# Fitting an antibody Fv to a HicB-like antitoxin domain

The surface this antibody covers combines several β-strands, an acidic loop and one side of a helix. It belongs to a HicB-like antitoxin domain-containing protein.

Target: MRTYLFTVVVEEDPFEDGRMAYHAYCPALKGASTWGYTKEEALKNIREVVEMTLESMKEHEEPIPQEPGVEIFTEPRVAVTV

Starting Fv: VH: QVQLQESGPGLVKPSETLSLTCTVSGYSVSDHRWHWVRQAPGKGLEWLGVINKNGLTWYNTPFTSRLTISVDTSKNQFSLKLSSVTAADTAVYYCARTDPMFLDHWGQGTLVTVSS VL: EIVLTQSPDFQSVTPKEKVTITCRASQSVHDMLHWYQQKPDQSPKLLIKHASELASGIPSRFSGSGSGTDFTLTINSLEAEDAATYYCQQYKTPVSTFGQGTKLEIK

Backbone model:
């Protein structure tokens, strides 16, 4: 069992009419990018995209990037925000 | 009041590079996402690619080896180059803008014919 | 690689009828699906954004619904000027895709 942590970027991307939107992407994974209408939605969506990307990479036997912003753990981890 | 206008040669020879420019009025090209979309005669819309505010590009899979989208901020323009063209690249080419998740402004389109 | 499949490809319609066009995504796009109208010899025009929100200046006879993978565009009382080709588009990821289009013609 392996746990992966990826750095993601979430940035404001508002509509012209003032309604807020957020762009989220994962620098270590090419093509892992998405949007949301709130920061929480964008983070949920980028998690889904990252999970799909990792599943595809595993299926095609592609190595997970070894670079800043990627951490790999062989023991269970829990992420908590306070 | 955003206006987009495509420009470039209407005829390109096979194996050469198709080059188009979109001139943007009403907004800075640095502030939005800019797309190219094409439509072969009698066919549907085909999304080609996008360039974002940070200069990052994403291309439709069939075009990743042939397509380049770039921005010239000094002229408030963005451009398309499609290399090694064939008759299959004959289409109306549209430039368009995102706000930020849908294409809210389109150019009028320009026909490019690939022929000897 | 999100494929959008529209149905039908073509429909001959009578004014004042209710017309329904569908778009099915190969994977969930949430509500990041948009509809465009393209009249002959014109550029596409944004019709519906976020699956169900009318774009500015679009008549209320147009409506959109759906979420996830199944989406519907409805014209509640068709007018002759609505003869056009309609496209759905997803923009959940930066690599966008269009459906193949649905052409409506007046009988």
């Amino acid at each position: 069992m392996r746990t992966y942590l990826f750095t993601v970027v979430v940035e404001e991307d508002p509509f012209e009419d003032g309604r807020m939107a957020y762009h989220a992407y994962c620098p270590a994974l090419k093509g892992a990018s998405t949007w949301g209408y709130t920061k929480e939605e964008a983070l949920k969506n980028i998690r889904e995209v990252v999970e799909m990307t990792l599943e595809s990479m595993k299926e095609h036997e592609e190595p997970i990037p070894q670079e800043p912003g990627v951490e790999i753990f062989t023991e269970p981890r829990v992420a908590v925000t306070v | 009041q955003v206006q987009l206008q495509e420009s470039g040669p209407g005829l390109v020879k096979p194996s050469e590079t198709l080059s188009l420019t979109c001139t943007v009025s009403g907004y800075s090209v640095s502030d939005h996402r800019w797309h190219w979309v094409r439509q072969a005669p009698g066919k549907g819309l085909e999304w080609l690619g996008v360039i974002n505010k940070n200069g990052l590009t994403w291309y439709n899979t069939p075009f990743t080896s042939r397509l380049t989208i770039s921005v010239d901020t000094s002229k408030n323009q963005f451009s398309l180059k499609l290399s090694s063209v064939t008759a299959a690249d004959t289409a109306v080419y549209y430039c368009a803008r995102t706000d930020p998740m849908f294409l809210d402004h389109w150019g009028q389109g320009t026909l490019v014919t690939v022929s000897s | 690689e999100i494929v959008l499949t529209q149905s039908p490809d073509f429909q001959s319609v009578t004014p004042k009828e209710k017309v329904t066009i569908t778009c099915r995504a190969s994977q969930s796009v949430h509500d990041m699906l948009h509809w465009y109208q393209q009249k002959p010899d014109q550029s596409p025009k944004l019709l519906i954004k976020h699956a169900s929100e009318l774009a500015s200046g679009i008549p209320s006879r147009f409506s959109g619904s759906g979420s996830g993978t199944d989406f519907t565009l409805t014209i509640n009382s068709l007018e002759a000027e609505d003869a056009a080709t309609y496209y759905c588009q997803q923009y959940k990821t930066p690599v966008s895709t269009f459906g193949q289009g649905t052409k409506l013609e007046i009988k």

Every structure and every effect on binding described here is a computational prediction, not a measurement. Binder residues are marked VH or VL, and unmarked residues are the target's. Numbering runs sequentially along each chain, without an antibody scheme. The starting Fv, our initial running best, cannot be placed reliably on the target, so its contacts are unknown.

## 1. VH Y27T

This swap trades a CDR-H1 tyrosine for the smaller threonine. The prediction is no gain, no loss. The Fv's placement stays uncertain, and we keep the start.

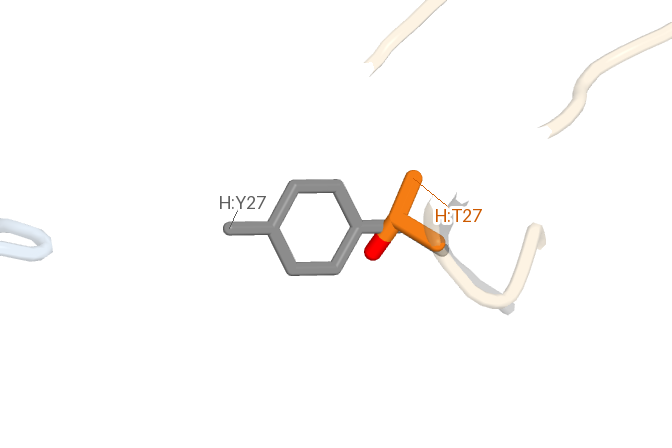
VH Y27T, with the old binder laid onto the new pose, shows the old side chain in gray and the new in orange, with no target residue (otherwise blue) near enough to draw. The close-ups each come from a single predicted structure, whose polar contacts are dashed; only those that persist from model to model count as bonds in the text.

## 2. VL K92R

In CDR-L3, lysine becomes arginine, preserving the charge. This does essentially nothing to predicted binding. VL Arg92 is modelled with a backbone hydrogen bond to Thr34 and a salt bridge to Glu48, but these bring no evident advantage.

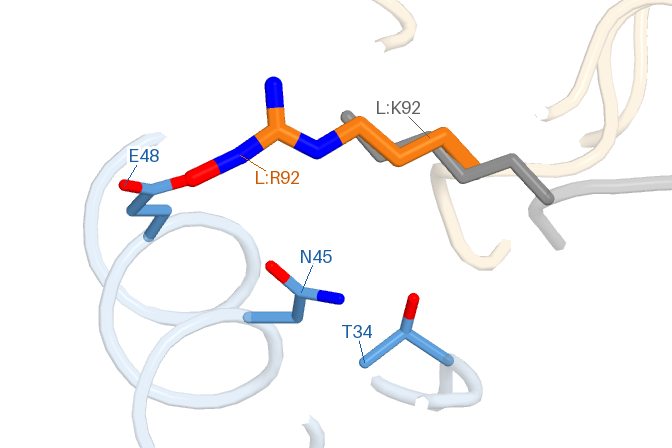
VL K92R beside Thr34, Asn45 and Glu48.

## 3. VH H32A/R97Y

A CDR-H1 histidine shrinks to alanine while a CDR-H3 arginine becomes tyrosine. The pair weakens predicted binding. Without a dependable pose, we cannot say why.

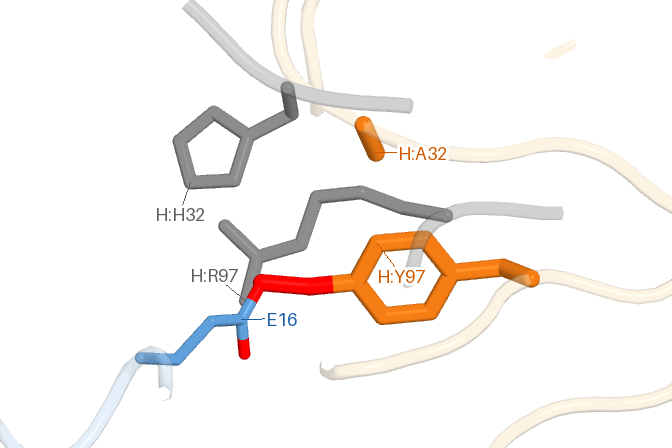
VH H32A/R97Y, with Glu16 drawn.

## 4. VL H50F

Phenylalanine replaces a CDR-L2 histidine, removing the ring's hydrogen-bonding groups. This mutant is one to drop, computed to bind worse. Its position is too uncertain to suggest a cause.

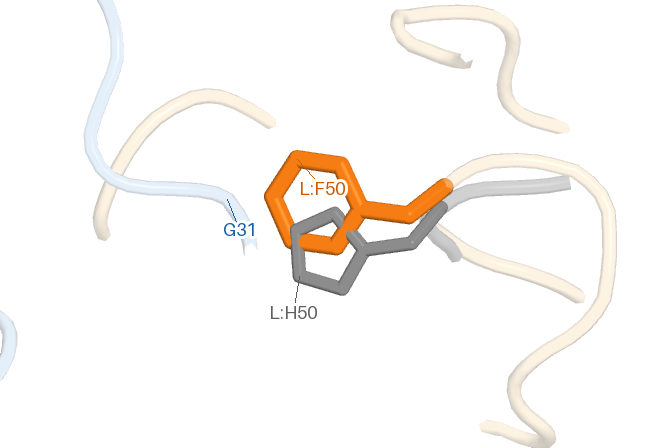
VL H50F near Gly31, with the old binder laid onto the new pose.

## 5. VH Y27F

Here the CDR-H1 tyrosine loses only its hydroxyl. The predicted effect is negligible, and the pose remains unresolved. Neither threonine nor phenylalanine reveals a preference here.

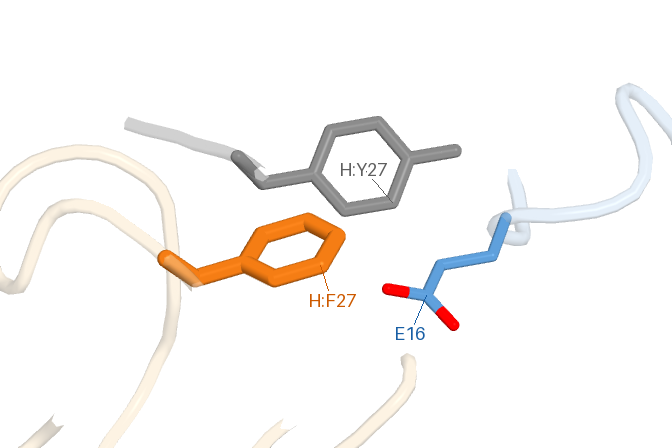
VH Y27F, with Glu16 drawn.

## 6. VH D99Y/P100V and VL H50F

Two neighbouring CDR-H3 swaps, removing an acid and a proline, join the CDR-L2 phenylalanine. Together they weaken predicted binding. There is no trustworthy interface to interpret, and the start remains the running best.

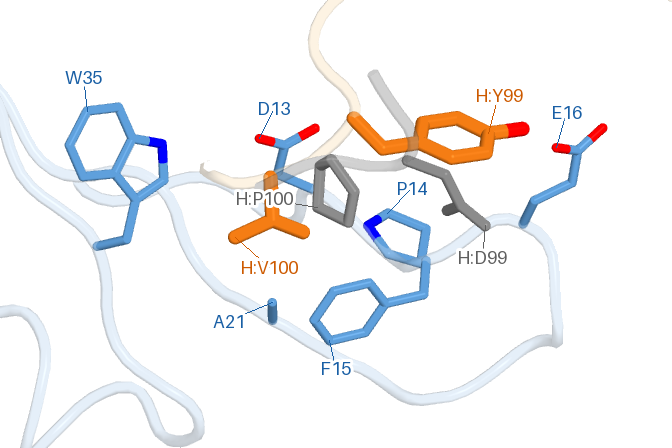
VH D99Y/P100V beside Asp13, Phe15, Glu16 and Trp35.

## 7. VH D104N and VL K92F

A CDR-H3 aspartate becomes its neutral amide, and the CDR-L3 lysine becomes phenylalanine. This is a keeper, predicted to bind far better, and it becomes the running best.

VL Phe92 lies against Asn45, Glu48 and Val49 on the helix and makes a backbone hydrogen bond to Thr34. VH Asn104 only grazes Glu16. Arginine made that backbone bond without benefit, so the ring's packing is a plausible source of the gain. Removing a negative charge near Glu16 could also help, and the two effects cannot be separated.

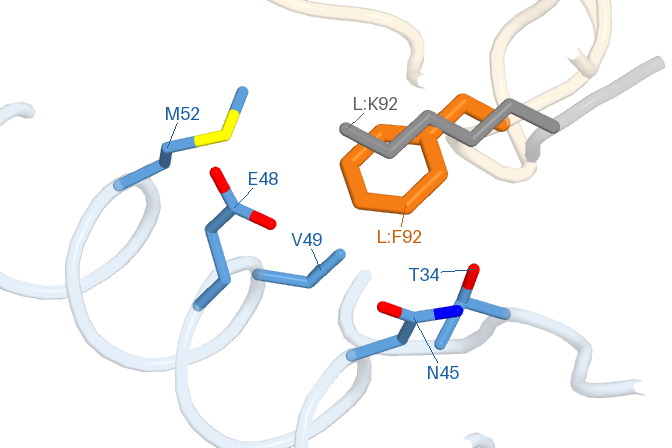
VL K92F with Thr34, Asn45, Glu48, Val49 and Met52.

## 8. VH R97M/F102I

In the running best, VH Arg97 forms a salt bridge with Glu16 and VH Phe102 rests on Phe15. Replacing both reduces predicted binding. The methionine scarcely reaches Glu16, and the isoleucine finds no lasting partner. New packing elsewhere, including VH Pro100 on Pro14, apparently cannot replace those two holds on the loop.

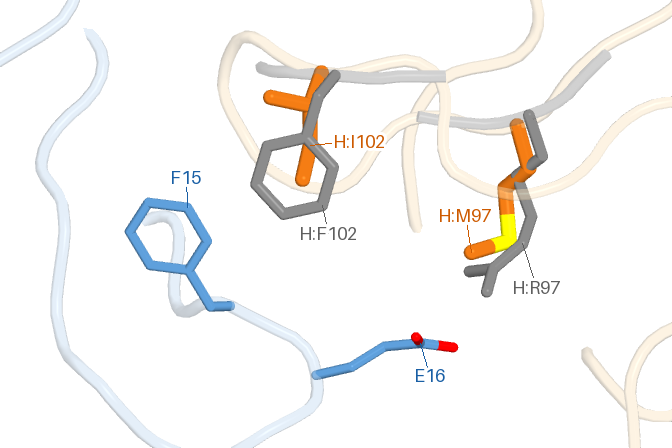
VH R97M/F102I beside Phe15 and Glu16.

## 9. VH N54D/D99F

VH Asn54, in CDR-H2, brushes Tyr25. VH Asp99 sits against Phe15 and Glu16, hydrogen-bonding to the Glu16 backbone despite their like charges. The swaps weaken predicted binding severely.

Phenylalanine keeps the packing but loses the hydrogen bond, while VH Asp54 puts an acid beside Glu11. Either could hurt, and a new salt bridge from VH Lys53 to Glu11 does not rescue the mutant.

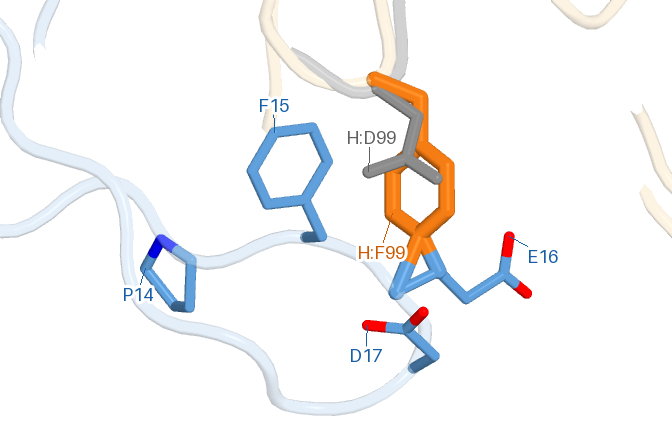
VH D99F with Pro14, Phe15, Glu16 and Asp17.

## 10. VH Y27F/W58F and VL T93S

VH Trp58, in CDR-H2, leans on Ser33. VH Tyr27 just reaches Glu16, and VL Thr93 skims Ser33, Val49 and Met52. We drop this mutant, which is expected to bind worse. VH Phe58 covers Gly31 and Ser33, but the other two positions shed marginal contacts and VH Met101 leaves Tyr37. Those small losses may add up.

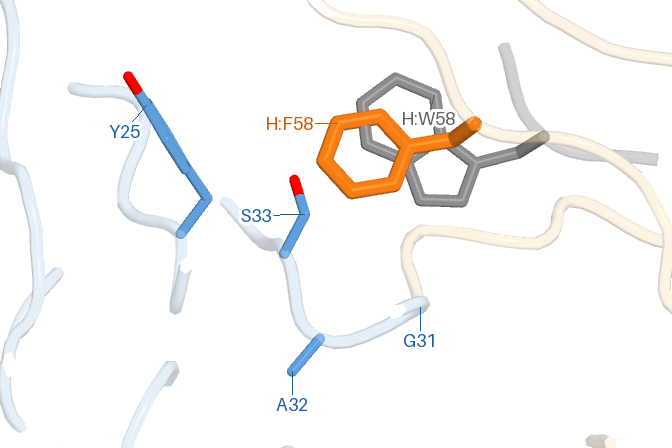
VH W58F with Tyr25, Gly31, Ala32 and Ser33.

## 11. VL P94L

VL Pro94, in CDR-L3, rests on Gly31 and Ser33. Leucine makes essentially no difference to predicted binding, so proline stays. Unlike proline, leucine has a backbone NH, and it forms a main-chain hydrogen bond with Ser33 while touching Ser33 and Trp35. VL Asp31 loses its packing on Tyr37, which may offset these additions.

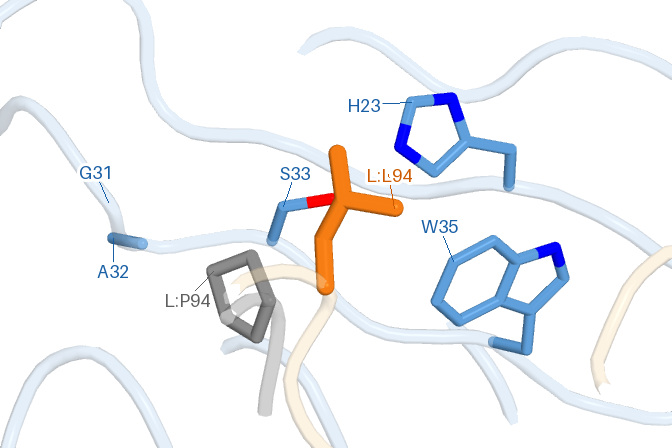
VL P94L beside His23, Gly31, Ser33 and Trp35.

## 12. VH R33S/D99N and VL D31E

VH Arg33, in CDR-H1, pairs with Asp13 and lies on Trp35. VH Asp99 holds the Glu16 backbone, and VL Asp31, in CDR-L1, hydrogen-bonds to Tyr37. The swaps leave predicted binding about unchanged and are not kept.

VH Ser33 and VL Glu31 make no stable contacts, but VH Asn99 preserves the backbone bond without the charge repulsion. That relief, with new packing by VH Pro100 on Trp35 and VL His50 on Tyr37, may balance the losses.

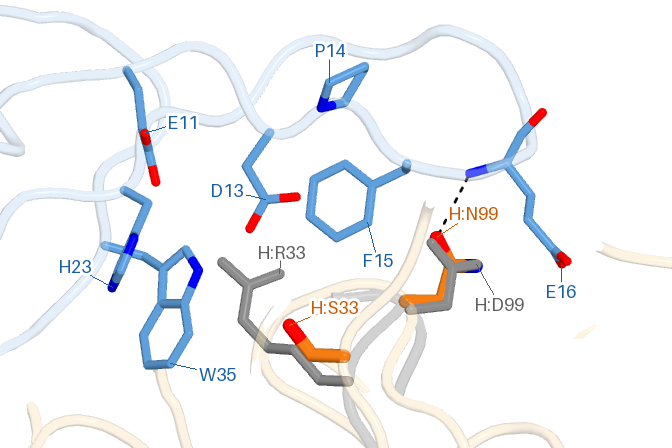
VH R33S/D99N with Asp13, Phe15, Glu16 and Trp35.

## 13. VH R33Y/D99Y and VL S28Q

Tyrosines replace the VH partners of Asp13 and the Glu16 backbone, and glutamine replaces a CDR-L1 serine that grazes Glu48. This one is discarded, predicted to bind far worse. The Fv no longer has a reliable pose. Losing VH Asp99 is a reasonable suspect, given mutant 9, but it is not isolated here.

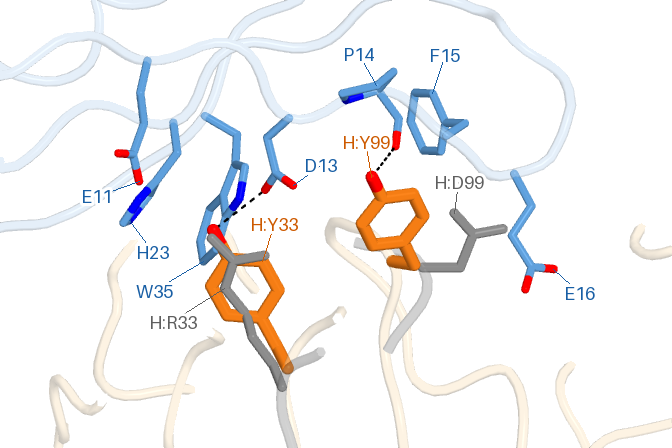
VH R33Y/D99Y with Asp13, Phe15, Glu16 and Trp35.

## 14. VH R33Y/W58Y/T98A

VH Arg33 contacts Asp13 and Trp35, VH Trp58 touches Ser33, and VH Thr98 in CDR-H3 has no consistent target partner. The combination improves predicted binding and becomes the running best.

VH Tyr33 trades the salt bridge for a hydrogen bond to Asp13 and packs against both Asp13 and Trp35. VH Tyr58 spans Gly31 and Ser33. VH Ala98 still makes no steady contact, but VH Pro100 now meets Trp35. A closer fit around that tryptophan may explain the gain, though no single swap can claim it.

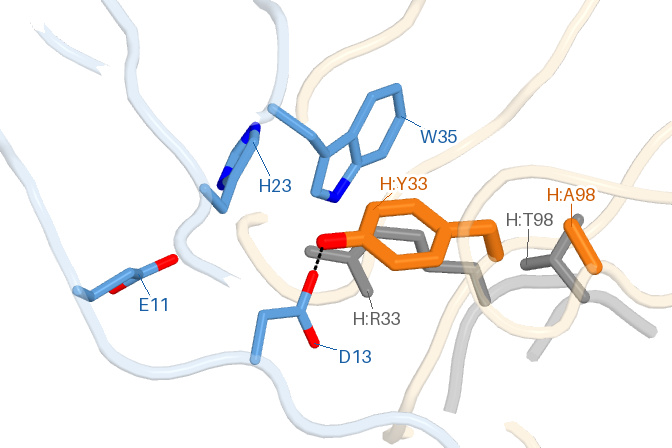
VH R33Y/T98A with Glu11, Asp13, His23 and Trp35.

## 15. VH Y33S and VL Y91I

Both tyrosines touch Trp35, and VH Tyr33 also bonds to Asp13. Replacing them does almost nothing to computed binding, so the running best stands. VL Ile91 still reaches Trp35, whereas VH Ser33 disengages and VH Pro100 leaves the tryptophan. The contacts do not explain this tolerance, which cautions against crediting VH Tyr33 alone for the previous gain.

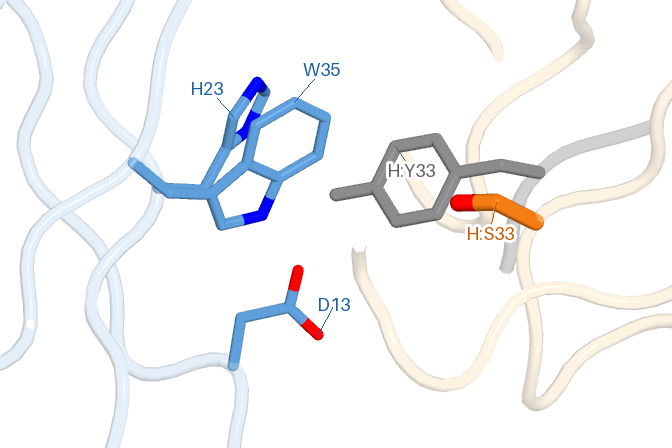
VH Y33S with Asp13, His23 and Trp35.

## 16. VH M101L

VH Met101, in CDR-H3, lies against Phe15 and Trp35. The leucine mutant is one to drop, with weaker predicted binding. Leucine touches both rings too, but VH Pro100 loses Trp35. That loss also occurred in mutant 15 without a net penalty, so the likelier cause is that branched leucine fits less well than flexible methionine.

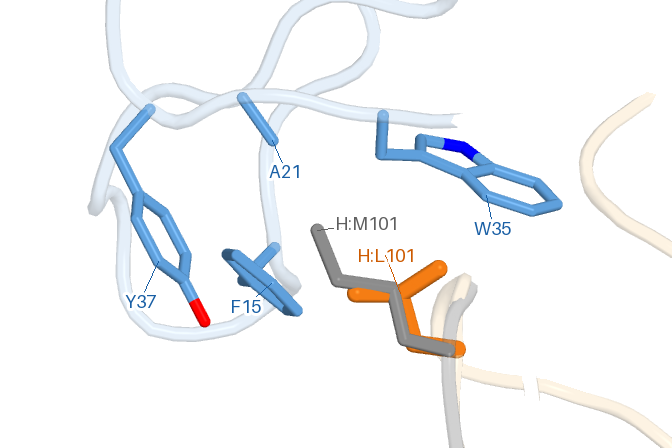
VH M101L among Phe15, Ala21, Trp35 and Tyr37.

## 17. VL P94L

The swap returns on the current running best, where VL Pro94 touches Gly31, Ala32 and Ser33. It strengthens predicted binding and is carried forward.

VL Leu94 again makes the main-chain bond with Ser33, now packing on His23 and Thr34 as well as Ser33 and Trp35. VH Tyr33 and VH Tyr58 gain hydrogen bonds to His23 and Ser33 respectively, although VH Asn104 loses one to Glu16 and VL Phe92 leaves Glu48. Both tyrosines were absent in mutant 11, suggesting that leucine's value depends on its neighbours.

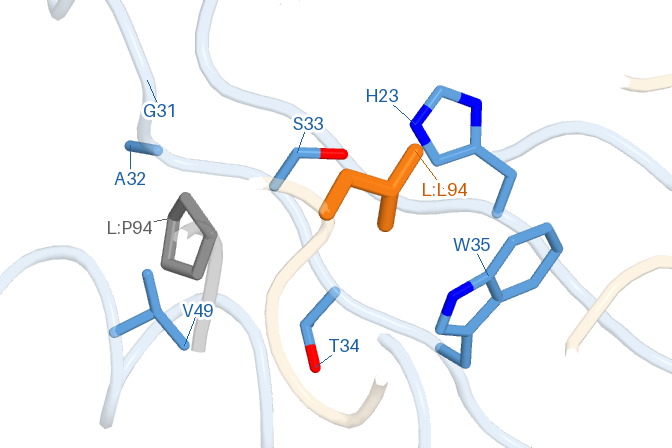
VL P94L beside His23, Ser33, Thr34 and Trp35.

## 18. VH D99Y

VH Asp99, still against Phe15 and bonded to the Glu16 backbone, is now changed alone. Tyrosine sharply reduces predicted binding. It retains the packing and removes the repulsion, but the backbone bond disappears, as does the bond from VH Tyr58 to Ser33. Alongside the phenylalanine and asparagine mutants, this suggests a need for a compact hydrogen-bonding side chain.

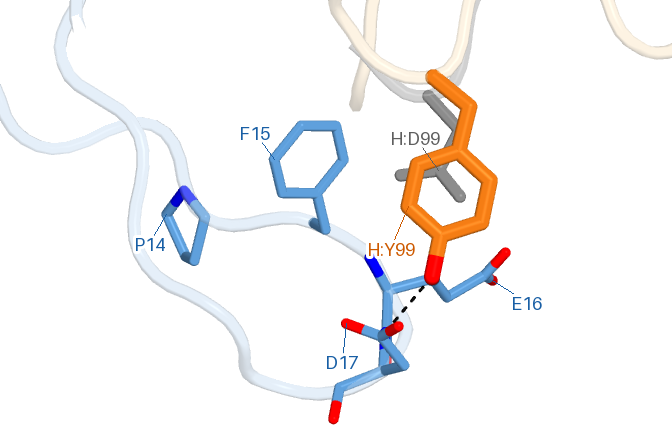
VH D99Y with Pro14, Phe15, Glu16 and Asp17.

## What this target wants

The best design overall is mutant 17, predicted to bind far better than the start, with a confidently modelled interface. It carries VH R33Y/W58Y/T98A/D104N and VL K92F/P94L.

Final Fv: VH: QVQLQESGPGLVKPSETLSLTCTVSGYSVSDHYWHWVRQAPGKGLEWLGVINKNGLTYYNTPFTSRLTISVDTSKNQFSLKLSSVTAADTAVYYCARADPMFLNHWGQGTLVTVSS VL: EIVLTQSPDFQSVTPKEKVTITCRASQSVHDMLHWYQQKPDQSPKLLIKHASELASGIPSRFSGSGSGTDFTLTINSLEAEDAATYYCQQYFTLVSTFGQGTKLEIK

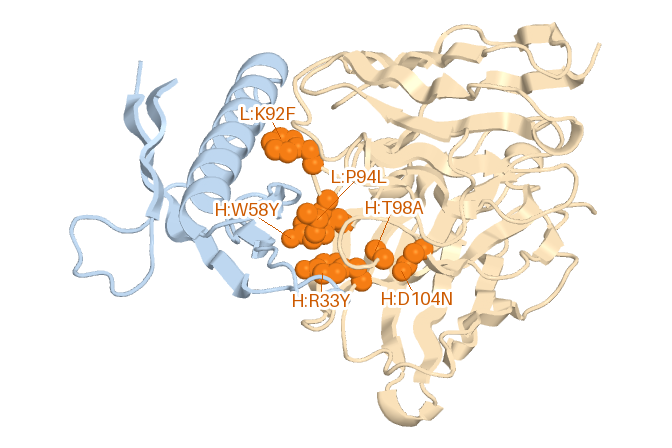
The final complex, with the target pale blue, the binder pale orange and side chains that differ from the start as orange spheres.

At the acidic loop, the predictions favor a small polar residue at VH 99 that bonds to the Glu16 backbone: aspartate, or possibly asparagine. Around it, they favor VH Met101 against Phe15 and Trp35 and, judged as a pair, VH Arg97 for Glu16 and VH Phe102 for Phe15.

On the helix, they favor phenylalanine at VL 92, introduced together with neutral VH Asn104. Across the strands, they favor backbone hydrogen bonds from CDR-L3 to Ser33, Thr34 and Trp35, with leucine at VL 94 supported by tyrosines at VH 33 and VH 58.

The clearest thing to avoid is an aromatic ring at VH 99. The predictions also disfavor leucine at VH 101, removing VH Arg97 and VH Phe102 together and, less certainly, an acid at VH 54 beside Glu11.